Minibinder substitutions against a Polaribacter replication protein

The target was a replication protein from Polaribacter, possibly a single domain of it.

Target sequence: MSYTNVPNYIFDAYLKILKPSEMCILLVIIRQTYGWYNKRTKSYKKQDWISQRFFEEKTNLSIRTISSGIEGLIEKGIITLTNEQGHLLVSAQQRRMTSKIFYALRRREINGKVNQQYTSKKNTRFLTDNQRYQEIMRQQNLHNNNENH

Starting binder sequence: HHSPEYEFDPDFMANILKMMMPAYMENMKALKAAAAIDPDSPDVQETARILKPLMNLMMEYAPEVKEAKKQQ

The predicted pose of the binder on its target:
Amino acid sequence: MSYTNVPNYIFDAYLKILKPSEMCILLVIIRQTYGWYNKRTKSYKKQDWISQRFFEEKTNLSIRTISSGIEGLIEKGIITLTNEQGHLLVSAQQRRMTSKIFYALRRREINGKVNQQYTSKKNTRFLTDNQRYQEIMRQQNLHNNNENH
Amino acid sequence: HHSPEYEFDPDFMANILKMMMPAYMENMKALKAAAAIDPDSPDVQETARILKPLMNLMMEYAPEVKEAKKQQ
Repeated sequence: MSYTNVPNYIFDAYLKILKPSEMCILLVIIRQTYGWYNKRTKSYKKQDWISQRFFEEKTNLSIRTISSGIEGLIEKGIITLTNEQGHLLVSAQQRRMTSKIFYALRRREINGKVNQQYTSKKNTRFLTDNQRYQEIMRQQNLHNNNENH
Repeated sequence: HHSPEYEFDPDFMANILKMMMPAYMENMKALKAAAAIDPDSPDVQETARILKPLMNLMMEYAPEVKEAKKQQ
């Protein structure tokens, strides 16, 4: 089986520059979605309800770290979160007020072009992978500190 | 988590884990480089604290993938 069924932009642009917390969250989401195949409909599971407790049990991370990982994936445009009615959840307050949150990998759309622009935002065209990671980590940690109140 | 109509896809998960291992190793290398510059940085220390749980999660899914393939 090829992994080309997952949106290719994740593998081409983001997997190497994810923070460790974001990698943990992404792994759990992929396992719950694209890790399952339905032979009847010939399709992978596109989304799944994942509780906070399930993330805690699978990752063994604190609530704060899990929230930071989710926020980072949302900011990078890698995942989408919806309520039972399919409405998009974009803020921490919306997530806190939602009892069942469905997680999905974002499909390649116009937003994918924004994600590519995000990776070039830091003038990282000629940076090594290590330098790129350090720069992304510094910027992402500045954003995450806003969640530590 | 899964309904009866879905089947676990061990080949897909194995490929995901193969891709994640190099990314984990690059995170470790970048962490070491950043720690050499500023080991007391809150970001460096937070990243170091998370890398062990990340490896544990990857190892959890690796045995699950092997076990599922044995049943095919």

All structures and binding outcomes described here were computed predictions, not measurements.

The first candidate was M20F, in helix 1 of the binder, where the methionine lay against target L15, M23 and L27. Predicted affinity rose sharply, and this candidate became the baseline. The phenylalanine kept those partners and also reached target F11, L26 and I30, while binder A23 gained contact with target M23. The broad, rigid ring probably filled this hydrophobic patch more completely than the slender methionine had.

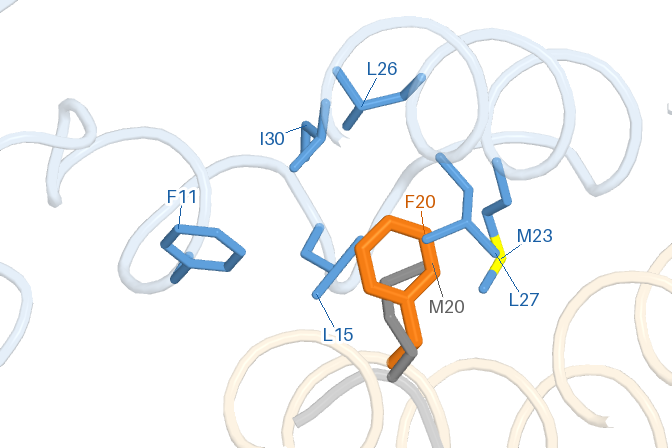
M20F among target F11, L15, M23, L26, L27 and I30, with the old side chain in gray, the new one in orange and target residues in blue. Each close-up shows one of several predicted models, with close polar atoms joined by dashes; a bond that most other predictions lack is treated as absent in the text.

A23N changed a helix 1 alanine that touched target L15 and M23. The candidate was a much poorer predicted binder and was dropped. The asparagine still met target M23 and formed a hydrogen bond to the backbone of target L15. That bond may have been too little compensation for putting a larger, polar group between hydrophobic side chains.

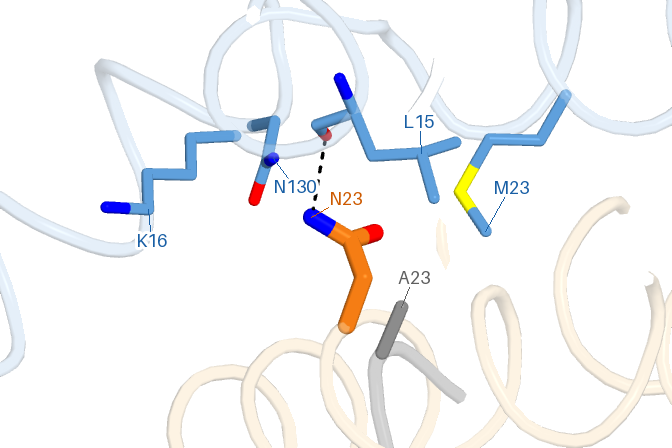
A23N with target L15, K16 and M23.

In helix 2, L57N replaced a leucine that rested on target C24, L27, V28 and K58. Predicted affinity fell steeply, so the baseline stood. The asparagine gave up this packing for a hydrogen bond to the backbone of target K58. The two side chains are similar in size, so the loss of hydrophobic character was the likely cause.

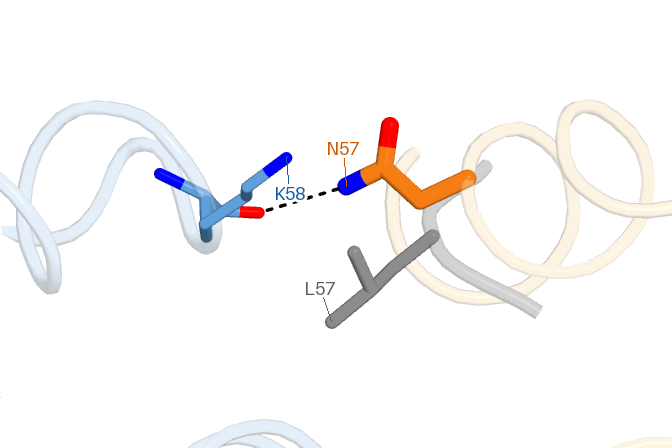
L57N beside target K58, with the old binder superimposed on the new pose.

L57I altered the same leucine, with its contacts to target C24, L27, V28 and K58. Predicted affinity was essentially unchanged, and leucine stayed. The isoleucine held on to target C24 and L27 and touched T59 in place of V28 and K58. Together with the asparagine result, this suggested that the site needed a hydrophobic side chain but allowed some freedom in its shape.

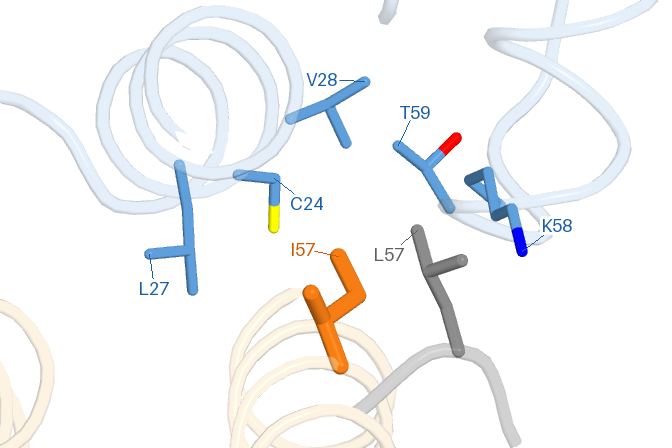
L57I with target C24, L27, V28, K58 and T59.

E7F lay in the binder's N-terminal loop, where the glutamate made a salt bridge with target K39 and a backbone-to-backbone hydrogen bond with target Y37. The result was a poorer predicted binder, which was not kept. The backbone bond survived, but the phenylalanine lost target K39 and found no new partner. Losing the charge pair probably explained the decline, which a hydrogen bond gained between binder R49 and target T65 did not offset.

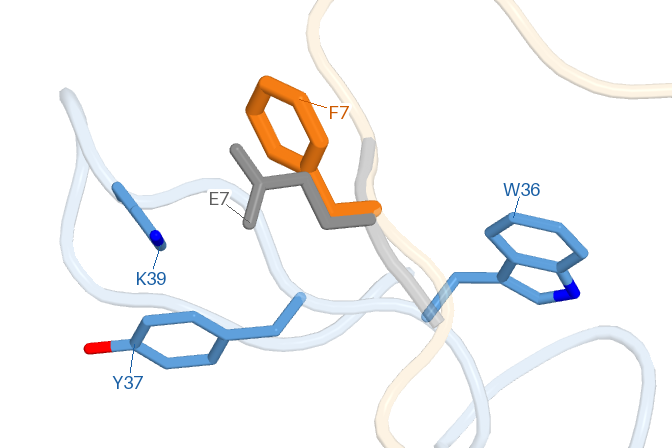
E7F near target W36, Y37 and K39.

N27R replaced a helix 1 asparagine that only grazed target L18, P20 and M23. Predicted affinity rose, and the baseline became M20F+N27R. The arginine donated hydrogen bonds to the backbone of target L15 and L18 and lay against target M23. Elsewhere, binder M19 gained contact with target N8, and binder A23 lost target M23. Arginine's length probably let it reach backbone carbonyls at the end of a target helix that asparagine could not.

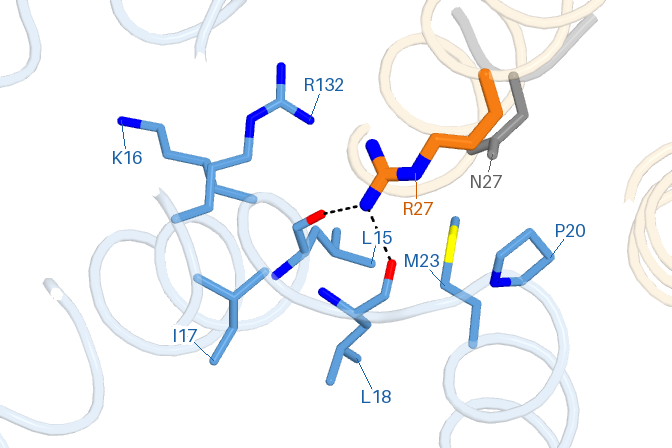
N27R with target L15, K16, I17, L18, P20 and M23.

L17N changed a helix 1 leucine that had only marginal contact with target L27. This candidate was a poorer predicted binder than the baseline and was set aside. The asparagine was just as marginal, and binder R27 even gained a hydrogen bond to the backbone of target K16, so the contacts did not explain the result. Asparagine favors helices less than leucine and may have unsettled the binder itself.

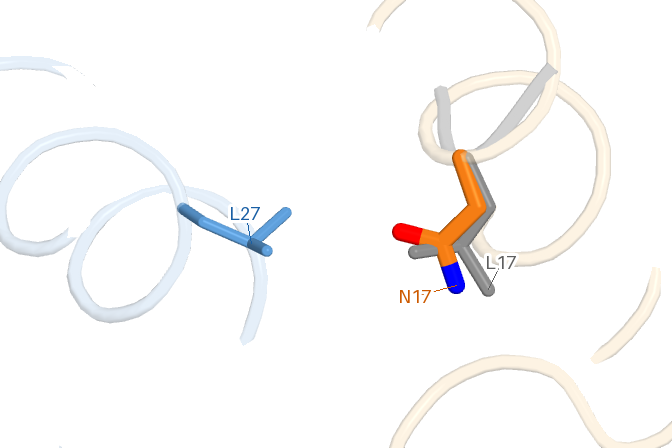
L17N beside target L27.

F8Y added a hydroxyl to a phenylalanine in the binder's loop that sat against target R31 and W36. Predicted affinity held steady, and the substitution was not adopted. The tyrosine met the same residues, and its hydroxyl apparently added nothing useful.

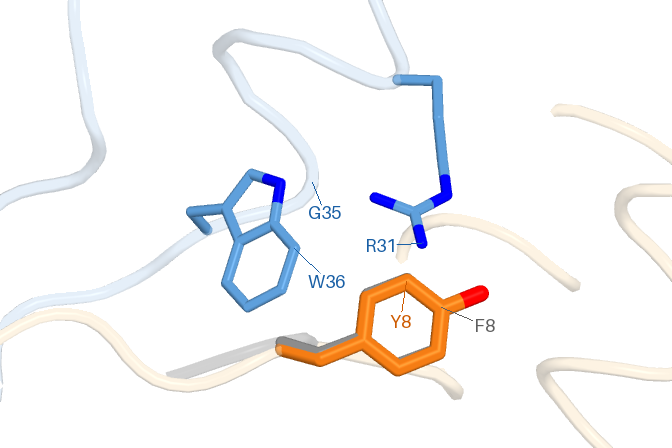
F8Y with target R31, G35 and W36.

M13E put an acid in helix 1, in place of a methionine that contacted target R31 and G35. Predicted affinity fell by a wide margin, and methionine was retained. The glutamate formed a salt bridge with target R31 but lost target G35, and binder E64 lost its own salt bridge to that arginine. The new charge pair therefore seemed only to displace an existing one, while sacrificing the methionine's nonpolar fit.

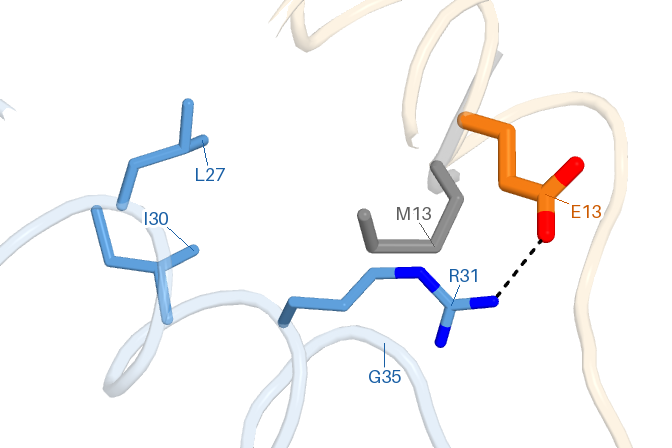
M13E with target L27, I30, R31 and G35.

R27S shortened the binder arginine that bonded to the backbone of target L15 and L18 and touched target M23. Predicted affinity fell, so arginine remained. The serine made neither hydrogen bond and only brushed target P20 and M23. Like the original asparagine, it was polar but probably too short to span the gap.

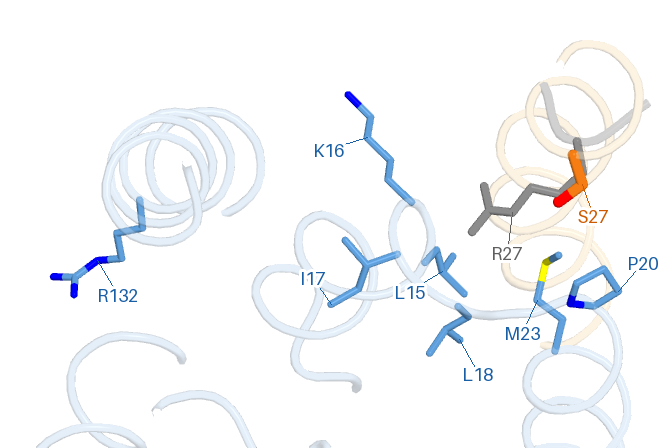
R27S with target L15, K16, I17, L18, P20 and M23.

L54Y enlarged a helix 2 leucine that lay on target M23 and C24. The candidate was neither a better nor a poorer predicted binder, and the baseline was unchanged. The tyrosine kept both contacts and extended to target P20, while binder M19 gained target D12 and binder A23 regained target M23. There seemed to be room for a ring, but the extra contacts brought no predicted benefit.

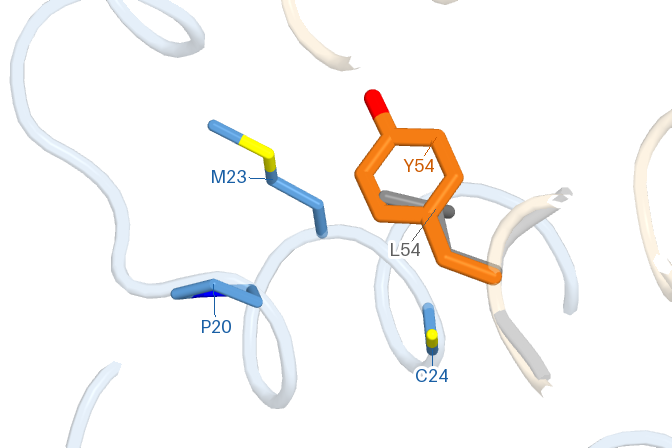
L54Y with target P20, M23 and C24.

P63A replaced a helix 2 proline that had no consistent contact with the target. This gave a better predicted binder, and M20F+N27R+P63A became the baseline. The alanine also stayed clear of the target, and binder D9 and F12 lost their contacts with target Y44, so the interface offered no explanation. Proline lacks the backbone NH used in helical hydrogen bonding, and alanine may have steadied the helix near binder E60, Y61 and E64, which did engage the target.

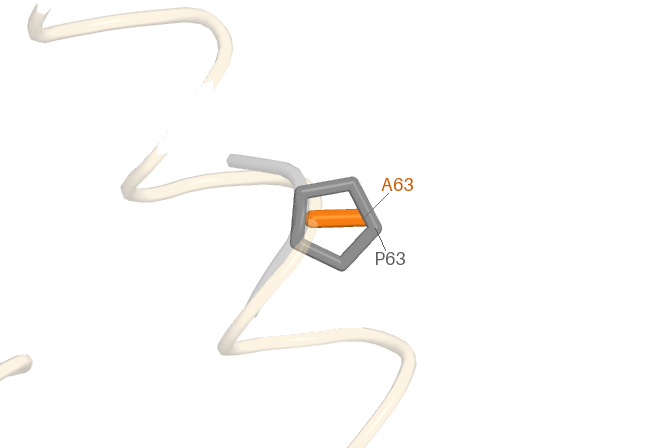
P63A, with no target residue near enough to be drawn.

P53N changed another helix 2 proline, this one touching target L61. Predicted affinity stayed about level, and the proline was kept. The asparagine contacted target N60 and L61 and hydrogen-bonded to the backbone of target T59 and N60. However, binder I50 lost target T65, and binder L57 lost target C24 and V28. The polar gains and packing losses may have cancelled out.

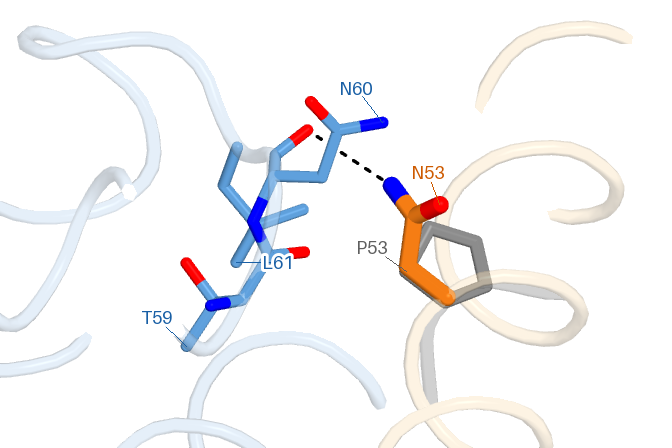
P53N with target T59, N60 and L61.

F8L removed the ring from the binder loop position that met target R31 and W36. There was no appreciable change in predicted affinity, and the baseline stood. The leucine kept target R31 but no longer reached W36, suggesting that the ring's contact with the tryptophan contributed little.

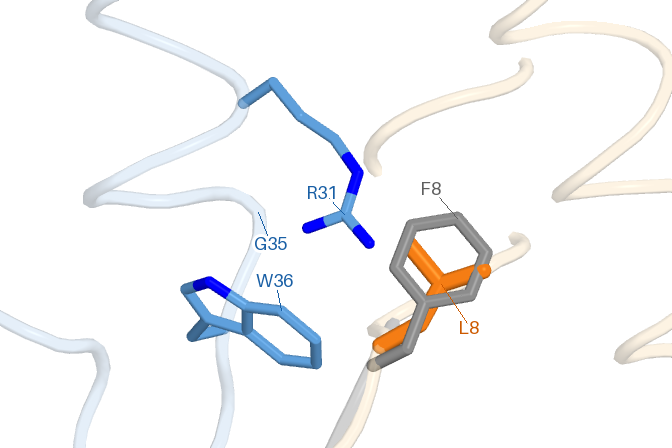
F8L with target R31, G35 and W36.

F8Y was then tried on the baseline containing P63A, again replacing the phenylalanine next to target R31 and W36. It was an equivalent predicted binder and was not carried forward. The tyrosine preserved both contacts, although binder F12 lost target I30. Position 8 appeared indifferent to the choice among phenylalanine, tyrosine and leucine.

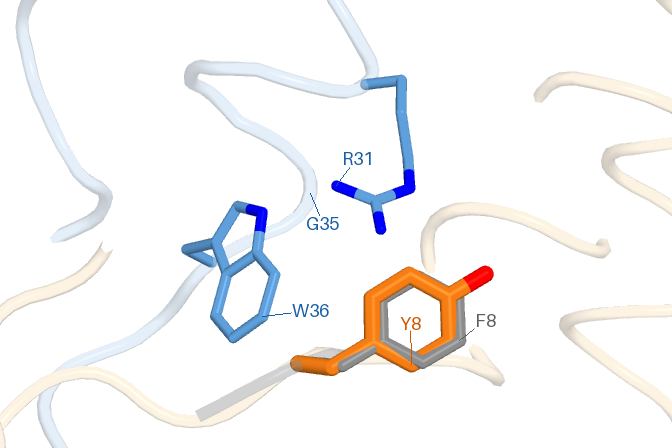
F8Y with target R31, G35 and W36, with the old binder superimposed on the new pose.

F12L changed a helix 1 phenylalanine that nestled against target V6, I30 and Y34. Predicted affinity was much the same, so phenylalanine stayed. The leucine kept target V6 and Y34, lost I30 and picked up Y3 and Y44, while binder D9 recovered its hydrogen bond to target Y44. The site seemed able to accommodate either hydrophobic shape by exchanging contacts.

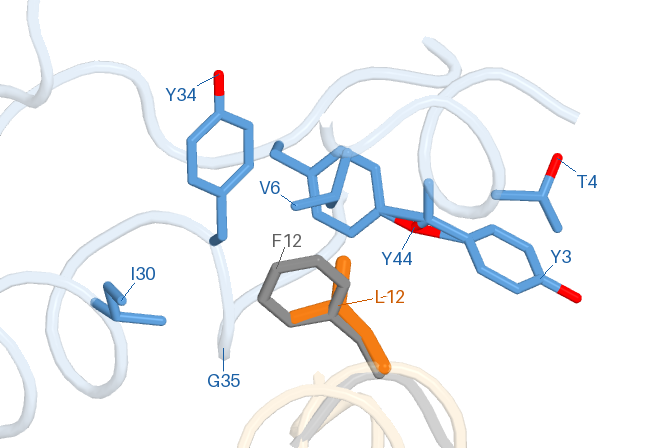
F12L with target Y3, V6, I30, Y34 and Y44.

M13W placed a tryptophan where the binder's methionine met target R31 and G35. The candidate was a poorer predicted binder and was discarded. The tryptophan touched target L27, I30 and R31 but lost G35, and binder L17 lost the contact it had by then formed with target L27. The bulky ring may have crowded its neighbor. Both glutamate and tryptophan gave up target G35, suggesting that a slim, flexible, nonpolar chain fitted this spot best.

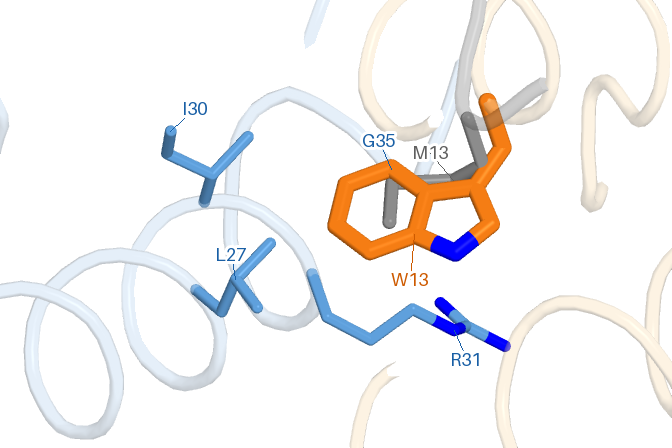
M13W with target L27, I30, R31 and G35.

The best design overall was M20F+N27R+P63A, a far better predicted binder than the starting design, with a confidently modelled interface.

Final binder sequence: HHSPEYEFDPDFMANILKMFMPAYMERMKALKAAAAIDPDSPDVQETARILKPLMNLMMEYAAEVKEAKKQQ

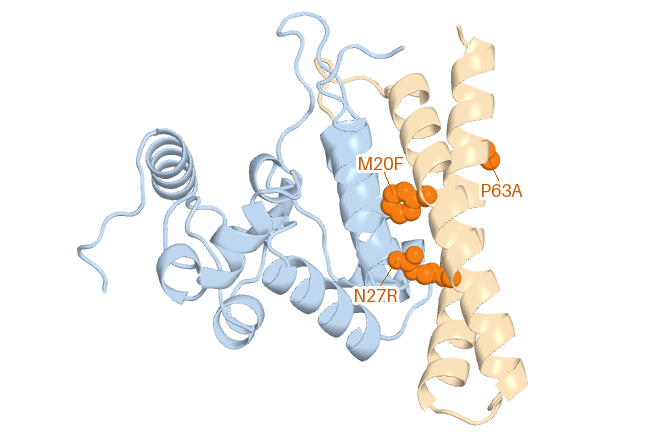
The final complex, with the target in pale blue, the binder in pale orange and the side chains changed by M20F+N27R+P63A as orange spheres.

Overall, the predictions favored close hydrophobic coverage of the target surface around F11, L15, M23, C24, L26, L27 and I30. On the binder, this meant an aromatic ring at position 20, leucine or isoleucine at 57, a small alanine at 23 and a flexible methionine at 13. Binder I16, I50 and Y61 also contributed packing but were never varied. Binder positions 8, 12 and 54 accepted either leucine or an aromatic side chain with little predicted effect.

Around that core, the predictions favored a long hydrogen-bond donor, arginine, at binder position 27 to reach the backbone of target L15 and L18, and an acid at binder position 7 to pair with target K39. The final model also held salt bridges from binder E60 to target K58 and from binder E64 to target R31, and backbone bonds from binder E7 and D9 to target Y37 and G35. Away from the target, alanine was preferred to proline at binder position 63.

The binder substitutions to avoid, according to the predictions, were asparagine at 17, 23 or 57, an acid or a bulky ring at 13, a short polar side chain at 27 and loss of the acid at 7. The largest predicted losses all came from replacing a nonpolar interface residue with a polar one, even though each replacement made a new hydrogen bond or salt bridge.